A glycine sits in a loop of the target, a CBS domain-containing protein from Actinokineospora. With no side chain, it leaves its backbone open to hydrogen bonds, while nonpolar residues and a helix bearing arginines lie nearby. The binder is a nanobody with three binding loops, CDR1 to CDR3. No structure or outcome here is measured: all are computed, and the effect of each edit is inferred from how a model scores the predicted interface.

Target: MTGSGRVCEVMTGQVVGITPDAPVNVALRLMARSAVRHLPVITGERCVGVLHESDLLWHVWASGNDTTPVTQLMRPATPVVGPPTDVRAAAATMAAAVTDVLLVVDEGRLEGILTATDLVRALAG

Starting nanobody: QVQLVESGGGLVQAGDSLTLSCAASGRTSIIVNSGWFRQHPGKEREFVASINWLDGSTYYADSVKGRFTISRDDVKNMVYLQMNSLKPEDTAVYYCAADRFYRRLISARQVNYWGQGTQVTVSS

Computed backbone of the complex, before any changes:
């Protein structure tokens, strides 16, 4: 497996994103429209957290409030890897942090996200 | 990938109207904002108008407010710029632009995808 399987080769690179003040209903509509289950929260060019579809759906179901700003529901401590990171090392990071998503950042800019599904796809292929 | 193709540019006289069109193709579901920018000879691209695909919000540069209207067709993945009461200072290459982030698209730095541009020339 050496020399193949870098994060930049398997990650989701054409991410859609949202600002912290956007309401949950907008985030859910964007996730549905773009067929994604994670949504980076962006201030300028910096990613400050990640929205998980399940967290948003549970919030709306439990509270009945779909206008809550997404900054209140995001996960702010998502682990970060660089684009050249080995896929096995990224998988280990994901497992250690007990998360299904990593941020892929290069020089402070969000380049993409790496999901557990991306890793499964890479193994299959 | 997303491809943007502009059409509708041309030569018109001051006071005339013109409609620009932008067709989006490819993975268009990742386009959150579309917009129009223009580049005058020897100058940087400047913001003209933008529209958000989720909520329909629109924004306009002060120089075009009241004269230009941006609109969209979700089914055809088209964005339009209706330009009325054209002035010689509107002469520029007009670029279709797209942004993947839910935010106000008002700066060229925010643009993820550009079209090739269409020339609009307004003679006095």
């Amino acid at each position: 497996m050496t020399g193949s399987g870098r994060v930049c080769e398997v990650m989701t690179g054409q991410v859609v994103g949202i600002t912290p003040d956007a309401p949950v209903n907008v985030a859910l509509r964007l996730m549905a429209r773009s067929a994604v289950r994670h949504l980076p929260v962006i201030t300028g060019e910096r990613c400050v957290g990640v929205l998980h579809e399940s967290d948003l759906l549970w919030h709306v179901w439990a509270s009945g409030n779909d206008t809550t700003p997404v900054t209140q529901l995001m996960r702010p401590a998502t682990p970060v890897v660089g684009p050249p990171t080995d896929v096995r090392a990224a998988a280990a990071t994901m497992a250690a942090a007990v998360t299904d998503v990593l941020l892929v950042v290069d020089e402070g800019r969000l380049e993409g996200i790496l999901t557990a599904t991306d890793l499964v796809r890479a193994l299959a292929g | 990938q997303v491809q943007l193709v502009e059409s509708g540019g041309g030569l018109v006289q001051a006071g005339d109207s013109l409609t620009l069109s932008c067709a989006a193709s490819g993975r268009t579901s990742i386009i959150v904002n579309s917009g129009w920018f223009r580049q005058h000879p020897g100058k940087e691209r400047e913001f003209v108008a933008s529209i958000n695909w989720l909520d329909g919000s629109t924004y306009y540069a002060d120089s075009v407010k009241g004269r230009f209207t941006i609109s969209r067709d979700d089914v055809k993945n088209m964005v339009y710029l209706q330009m009325n009461s054209l002035k010689p200072e509107d002469t520029a290459v007009y670029y279709c632009a797209a942004d993947r982030f839910y935010r106000r698209l008002i700066s060229a730095r925010q643009v993820n995808y550009w079209g090739q541009g269409t020339q609009v020339t307004v003679s006095s």

Numbering runs sequentially along each chain, not by an antibody scheme. The nanobody's CDR3 pairs with the backbone at that glycine, target G17, while CDR1 and CDR2 reach the helix around target R33. Each variant is compared with the baseline, the best design so far. Edits always refer to the nanobody.

## Variant 1

R27H+R100N+Y102F changes one CDR1 and two CDR3 residues. R27 grazes the target, R100 lies along target Q14, V15 and V16, and Y102 rests on target I18, A22 and V26. Predicted binding is weaker. H27 gains a hydrogen bond to target Q14 and F102 keeps the ring contacts, but N100 retains only its hydrogen bonds. Losing arginine's long packing surface may be the cost.

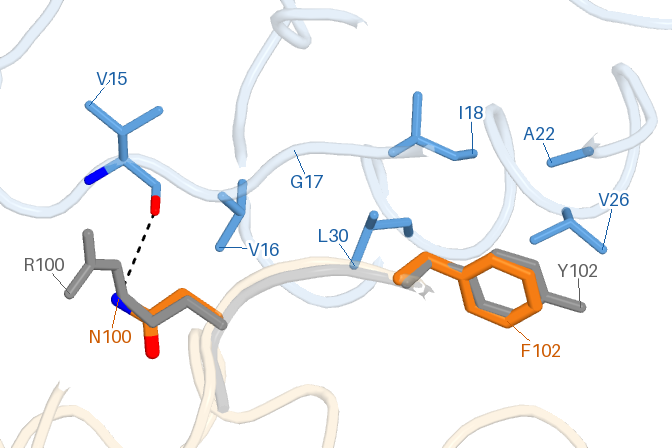
Y102F and R100N near target V15 to I18, A22 and V26, with old side chains gray, new ones orange and target residues blue. The close-ups each come from a single predicted structure, whose polar contacts are dashed; some don't hold up in repeat predictions, and the text doesn't count them.

## Variant 2

S29A+L54K+R100N edits all three loops. S29 makes backbone hydrogen bonds with target R33 and S34, and L54 touches target R29 and L30. The variant is far inferior by the score, and the model cannot place it reliably. Lysine brings positive charge toward target arginines, which could add to any loss at position 100.

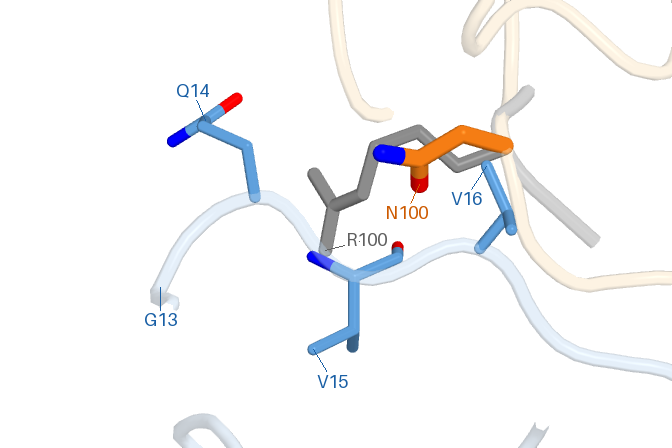
R100N near target Q14, V15 and V16, overlaid on the baseline's pose.

## Variant 3

I31S+R100L+R103Q replaces R100 again, along with I31, whose backbone bonds to target R33, and R103, which brushes target T19 and G44. It is predicted to bind much more weakly. No trustworthy pose emerges, so contacts cannot show which edit matters.

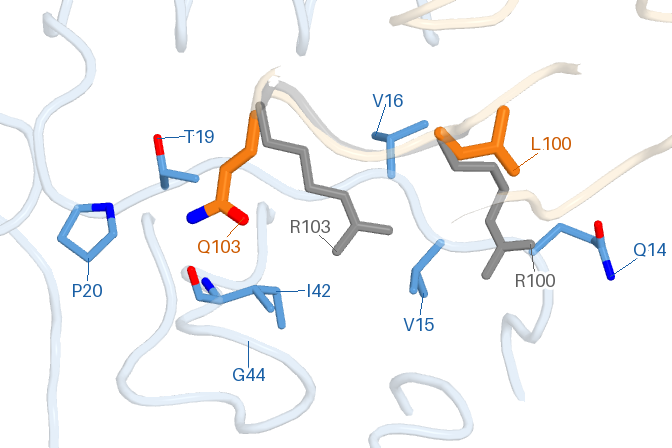
R100L and R103Q near target Q14 to V16, T19 and G44, overlaid on the baseline's pose.

## Variant 4

In L54Y+F101R+R103S, L54 starts against the target helix, F101 on target V16, G17 and I42, and R103 at the rim. These edits are predicted to weaken binding greatly, leaving the pose uncertain. Arginine's charge plausibly suits the nonpolar patch under position 101 poorly.

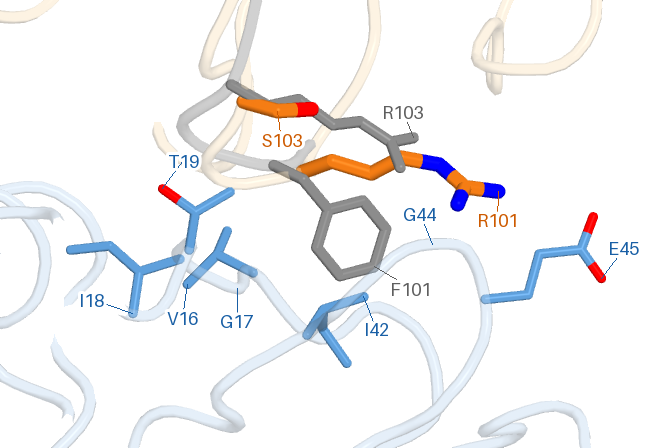
F101R and R103S near target V16, G17, I42 and G44, overlaid on the baseline's pose.

## Variant 5

N52S+L54V+S57R stays within CDR2. Of the three, only L54 has steady contacts, with target R29 and L30. Predicted binding is stronger, and this becomes the baseline. V54 keeps target L30 but loses the backbone bond to target R29, while S52 and R57 make no lasting contact. Nanobody V32 now packs on target L30, and nanobody W53 on target R33. A smaller residue at 54 may let these neighbors settle closer, though no edit is isolated.

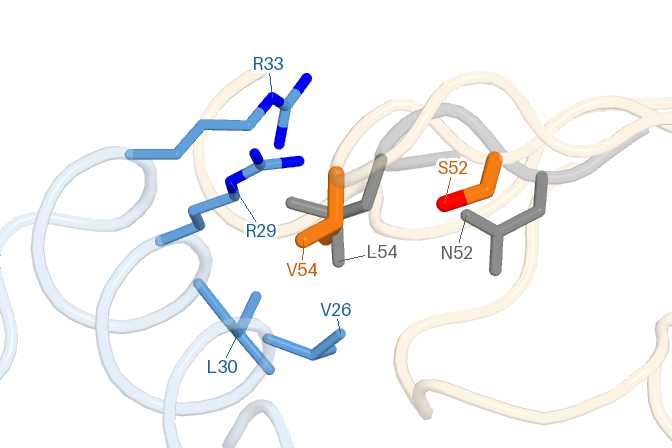
L54V and N52S near target V26, R29, L30 and R33.

## Variant 6

I31L+V32L+G56D alters I31, backbone-bonded to target R33, V32, packed on target V16 and L30, and G56, which has no steady partner. The result is far inferior by the score, with no dependable pose. Swaps among nonpolar residues still change shape, and replacing glycine restricts the backbone, so either could disturb the loops.

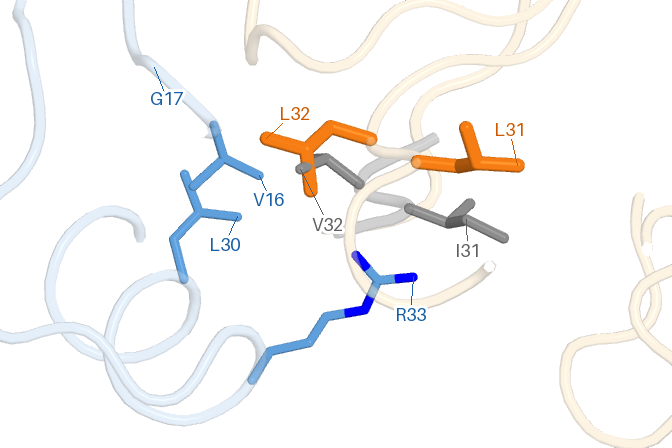
V32L and I31L near target V16, G17, L30 and R33.

## Variant 7

V54L+F101Y+I106T restores leucine where V54 touches target L30, adds a hydroxyl to F101 over target G17 and I42, and replaces I106, which has no steady contact. The variant is predicted to bind more weakly. L54 reaches target R29 and Y101 adds target V16, but nanobody V32 loses target L30. This fits the idea that leucine at 54 keeps a neighbor off the helix.

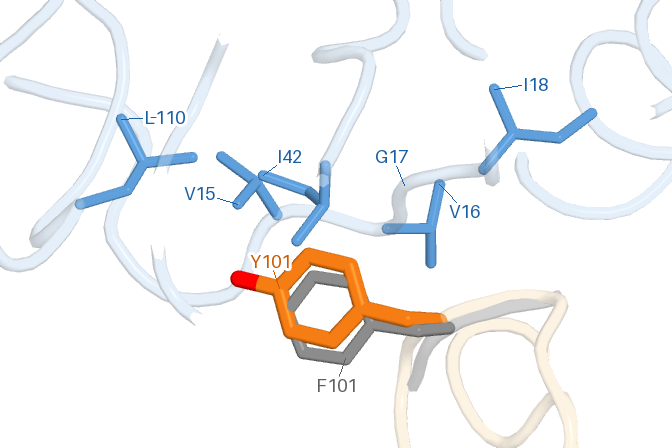
F101Y near target V16, G17, I18 and I42.

## Variant 8

S29E+I30L+Y102N changes S29, bonded to target R33 and S34, I30, packed on target Q14 and V16, and the Y102 ring. Predicted binding is much weaker. E29 loses target R33, and nanobody L30 loses target V16. N102 still pairs with target G17 but no longer reaches target A22 or V26, suggesting that a short polar residue leaves this nonpolar surface uncovered.

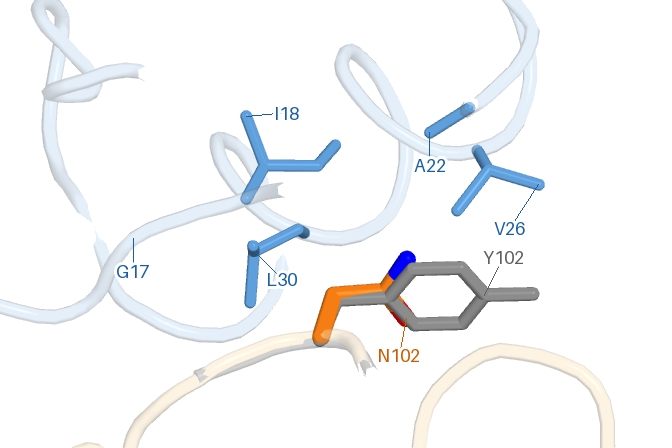
Y102N near target G17, I18, A22 and V26.

## Variant 9

R27S+D55E+Y102I replaces the same ring, together with two peripheral residues: R27 near target Q14, and D55 near target V26 and R29. The combination is predicted to weaken binding sharply, and its placement is unreliable. Isoleucine is nonpolar but may lack the ring's reach and flat shape.

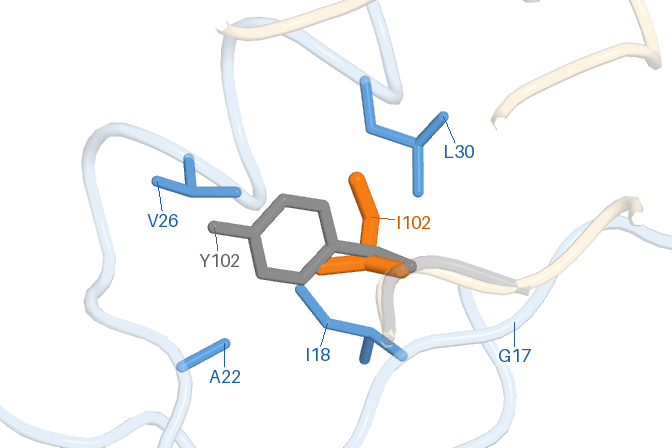
Y102I near target G17, I18, A22 and V26.

## Variant 10

R27T alone shortens a CDR1 side chain that only skims target Q14. Predicted binding is essentially unchanged, and the baseline stays. T27 has no steady contact, so the arginine apparently contributes little.

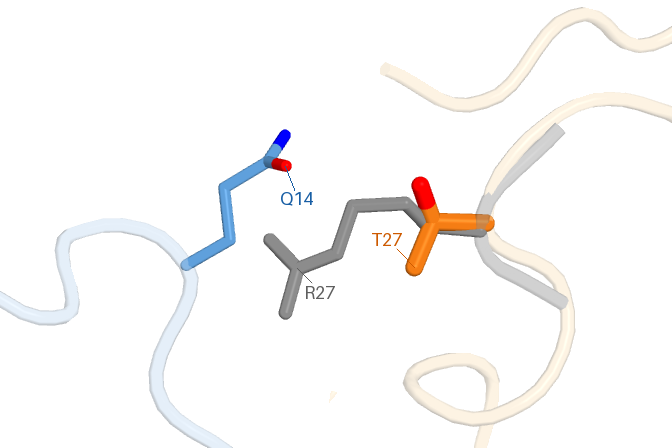
R27T near target Q14.

## Variant 11

F101V alone replaces the CDR3 ring lying on target G17 and I42. The variant is predicted to bind more tightly and is carried forward. V101 keeps both contacts and adds target I18. Nanobody Y102 regains a backbone hydrogen bond to target T19, although nanobody V32 loses target V16. Valine is compact and favors an extended backbone, which may help CDR3 lie closely along the target loop.

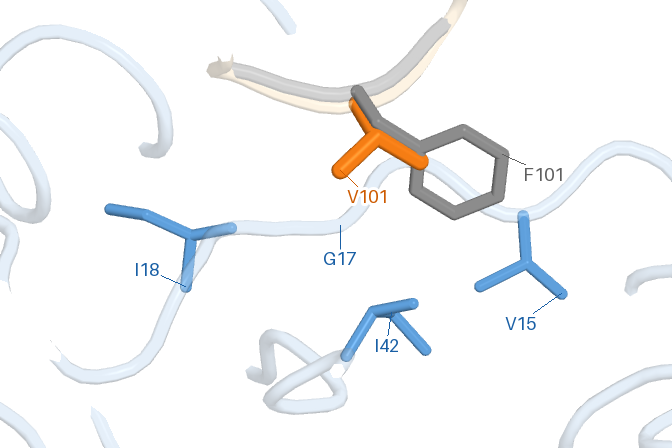
F101V near target V15, G17, I18 and I42.

## Variant 12

S29E+R100E+Y102V edits S29, bonded to target S34, and both neighbors of V101: R100 on target Q14 and V15, and Y102 on target I18, A22 and V26. It is far inferior by the score, and the model settles on no convincing pose. Reversing one charge and removing the ring may strip too much support from the backbone pairing.

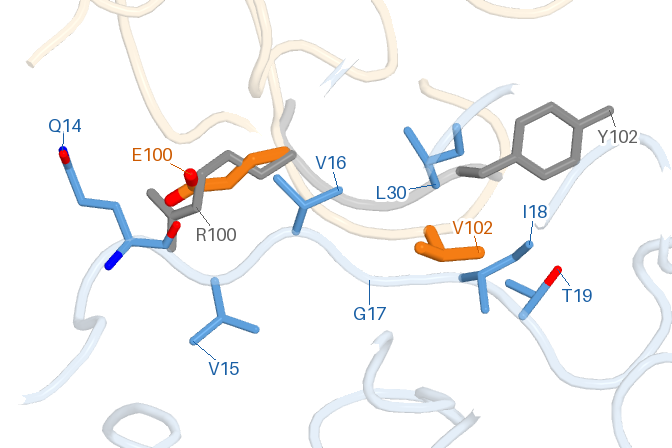
Y102V and R100E near target Q14 to T19, overlaid on the baseline's pose.

## Variant 13

I30Y+W53Y+V54D replaces three nonpolar contacts: I30 on target Q14 and V16, W53 on target R33, and V54 on target L30. Predicted binding is far weaker. Y30 adds target S34, and D54 forms a salt bridge with target R29 and touches target V26. However, D54 leaves target L30 and Y53 hardly meets target R33. The new charge pair probably cannot repay the lost packing.

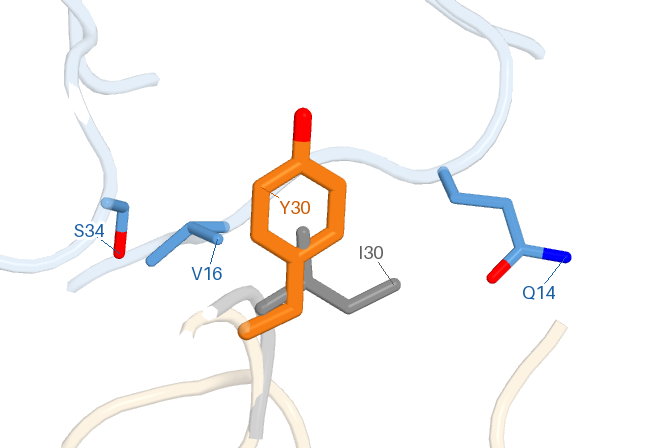
I30Y near target Q14, V16 and S34.

## Variant 14

V32F+R100S+Y102F enlarges V32, which touches target L30, shortens R100 over target Q14 and V15, and removes the hydroxyl from Y102 beside target V26. The variant is predicted to bind much more weakly. F32 adds target V16 and F102 adds target L30, while S100 keeps its hydrogen bonds but trades its packing partners for target V16. Lost arginine packing or crowding by F32 could be responsible. As in variant 1, Y102F cannot be judged separately.

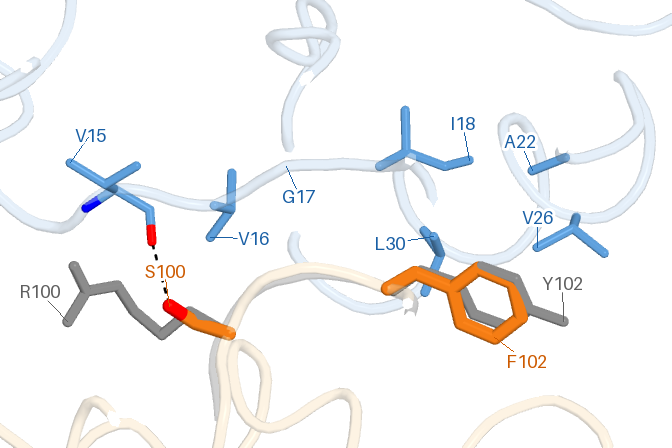
Y102F and R100S near target V15 to I18, V26 and L30.

## Variant 15

I106T alone makes a CDR3 residue with no steady target contact more polar. The variant is level with the baseline by the score and is not kept. T106 also makes no lasting contact, which suggests that the loss in variant 7 comes from V54L, F101Y or both.

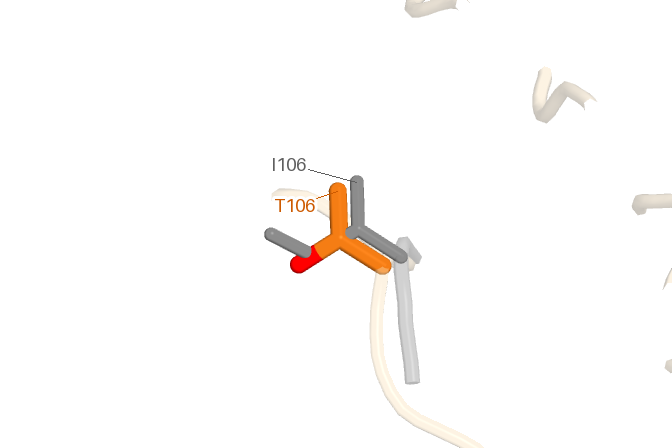
I106T, with no target residue close enough to be drawn.

## Variant 16

I30L+D99E+R104P changes I30, on target Q14 and V16, and two CDR3 residues without steady contacts. The edits are predicted to strengthen binding, giving a new baseline. Nanobody L30 touches only target Q14, E99 and P104 gain no partners, and nanobody Y102 loses one bond to target T19. These contacts do not explain the gain. Proline might stiffen CDR3 in a useful shape, but this is untested.

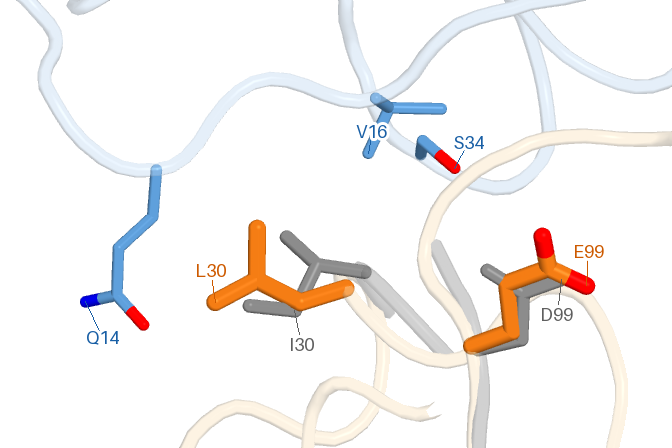
I30L and D99E near target Q14, V16 and S34.

## What the target wants

Variant 16 is the best design overall, carrying I30L+N52S+L54V+S57R+D99E+F101V+R104P. Its modelled interface is confident, and its predicted binding is far stronger than at the start.

Final nanobody: QVQLVESGGGLVQAGDSLTLSCAASGRTSLIVNSGWFRQHPGKEREFVASISWVDGRTYYADSVKGRFTISRDDVKNMVYLQMNSLKPEDTAVYYCAAERVYRPLISARQVNYWGQGTQVTVSS

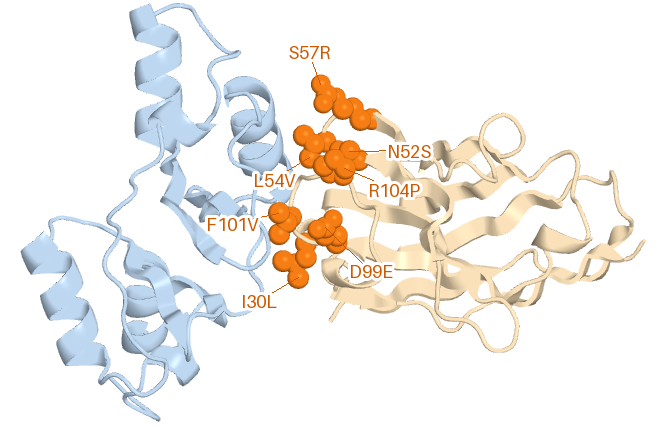
The final complex, with the target pale blue, the nanobody pale orange and side chains that differ from the start as orange spheres.

The predictions favor a CDR3 whose backbone pairs with target G17 and T19. Along it, they favor long R100 over target Q14 and V15, compact V101 against target I18 and I42, and aromatic Y102 over target I18, A22 and V26. Only valine's advantage is shown by a single edit. Every variant replacing R100 or Y102 fares worse, but each carries other edits too. At the flanks, nanobody R103 touches target T19 and bonds to the G44 backbone, and nanobody Y113 bonds to target Q14.

On the helix, the predictions favor small nonpolar residues at nanobody positions 32 and 54 against target L30, and W53 against target R33. Backbone bonds from nanobody S29 and I31 hold target S34 and R33, while leucine at nanobody position 30 covers target Q14. Positions 27 and 106 each tolerate threonine.

The changes to avoid, on this computed evidence, are charge or extra bulk at 54 and 101, larger residues at 32, shorter ones at 100, and loss of the ring at 102. A new hydrogen bond or salt bridge is not enough to justify giving up close packing.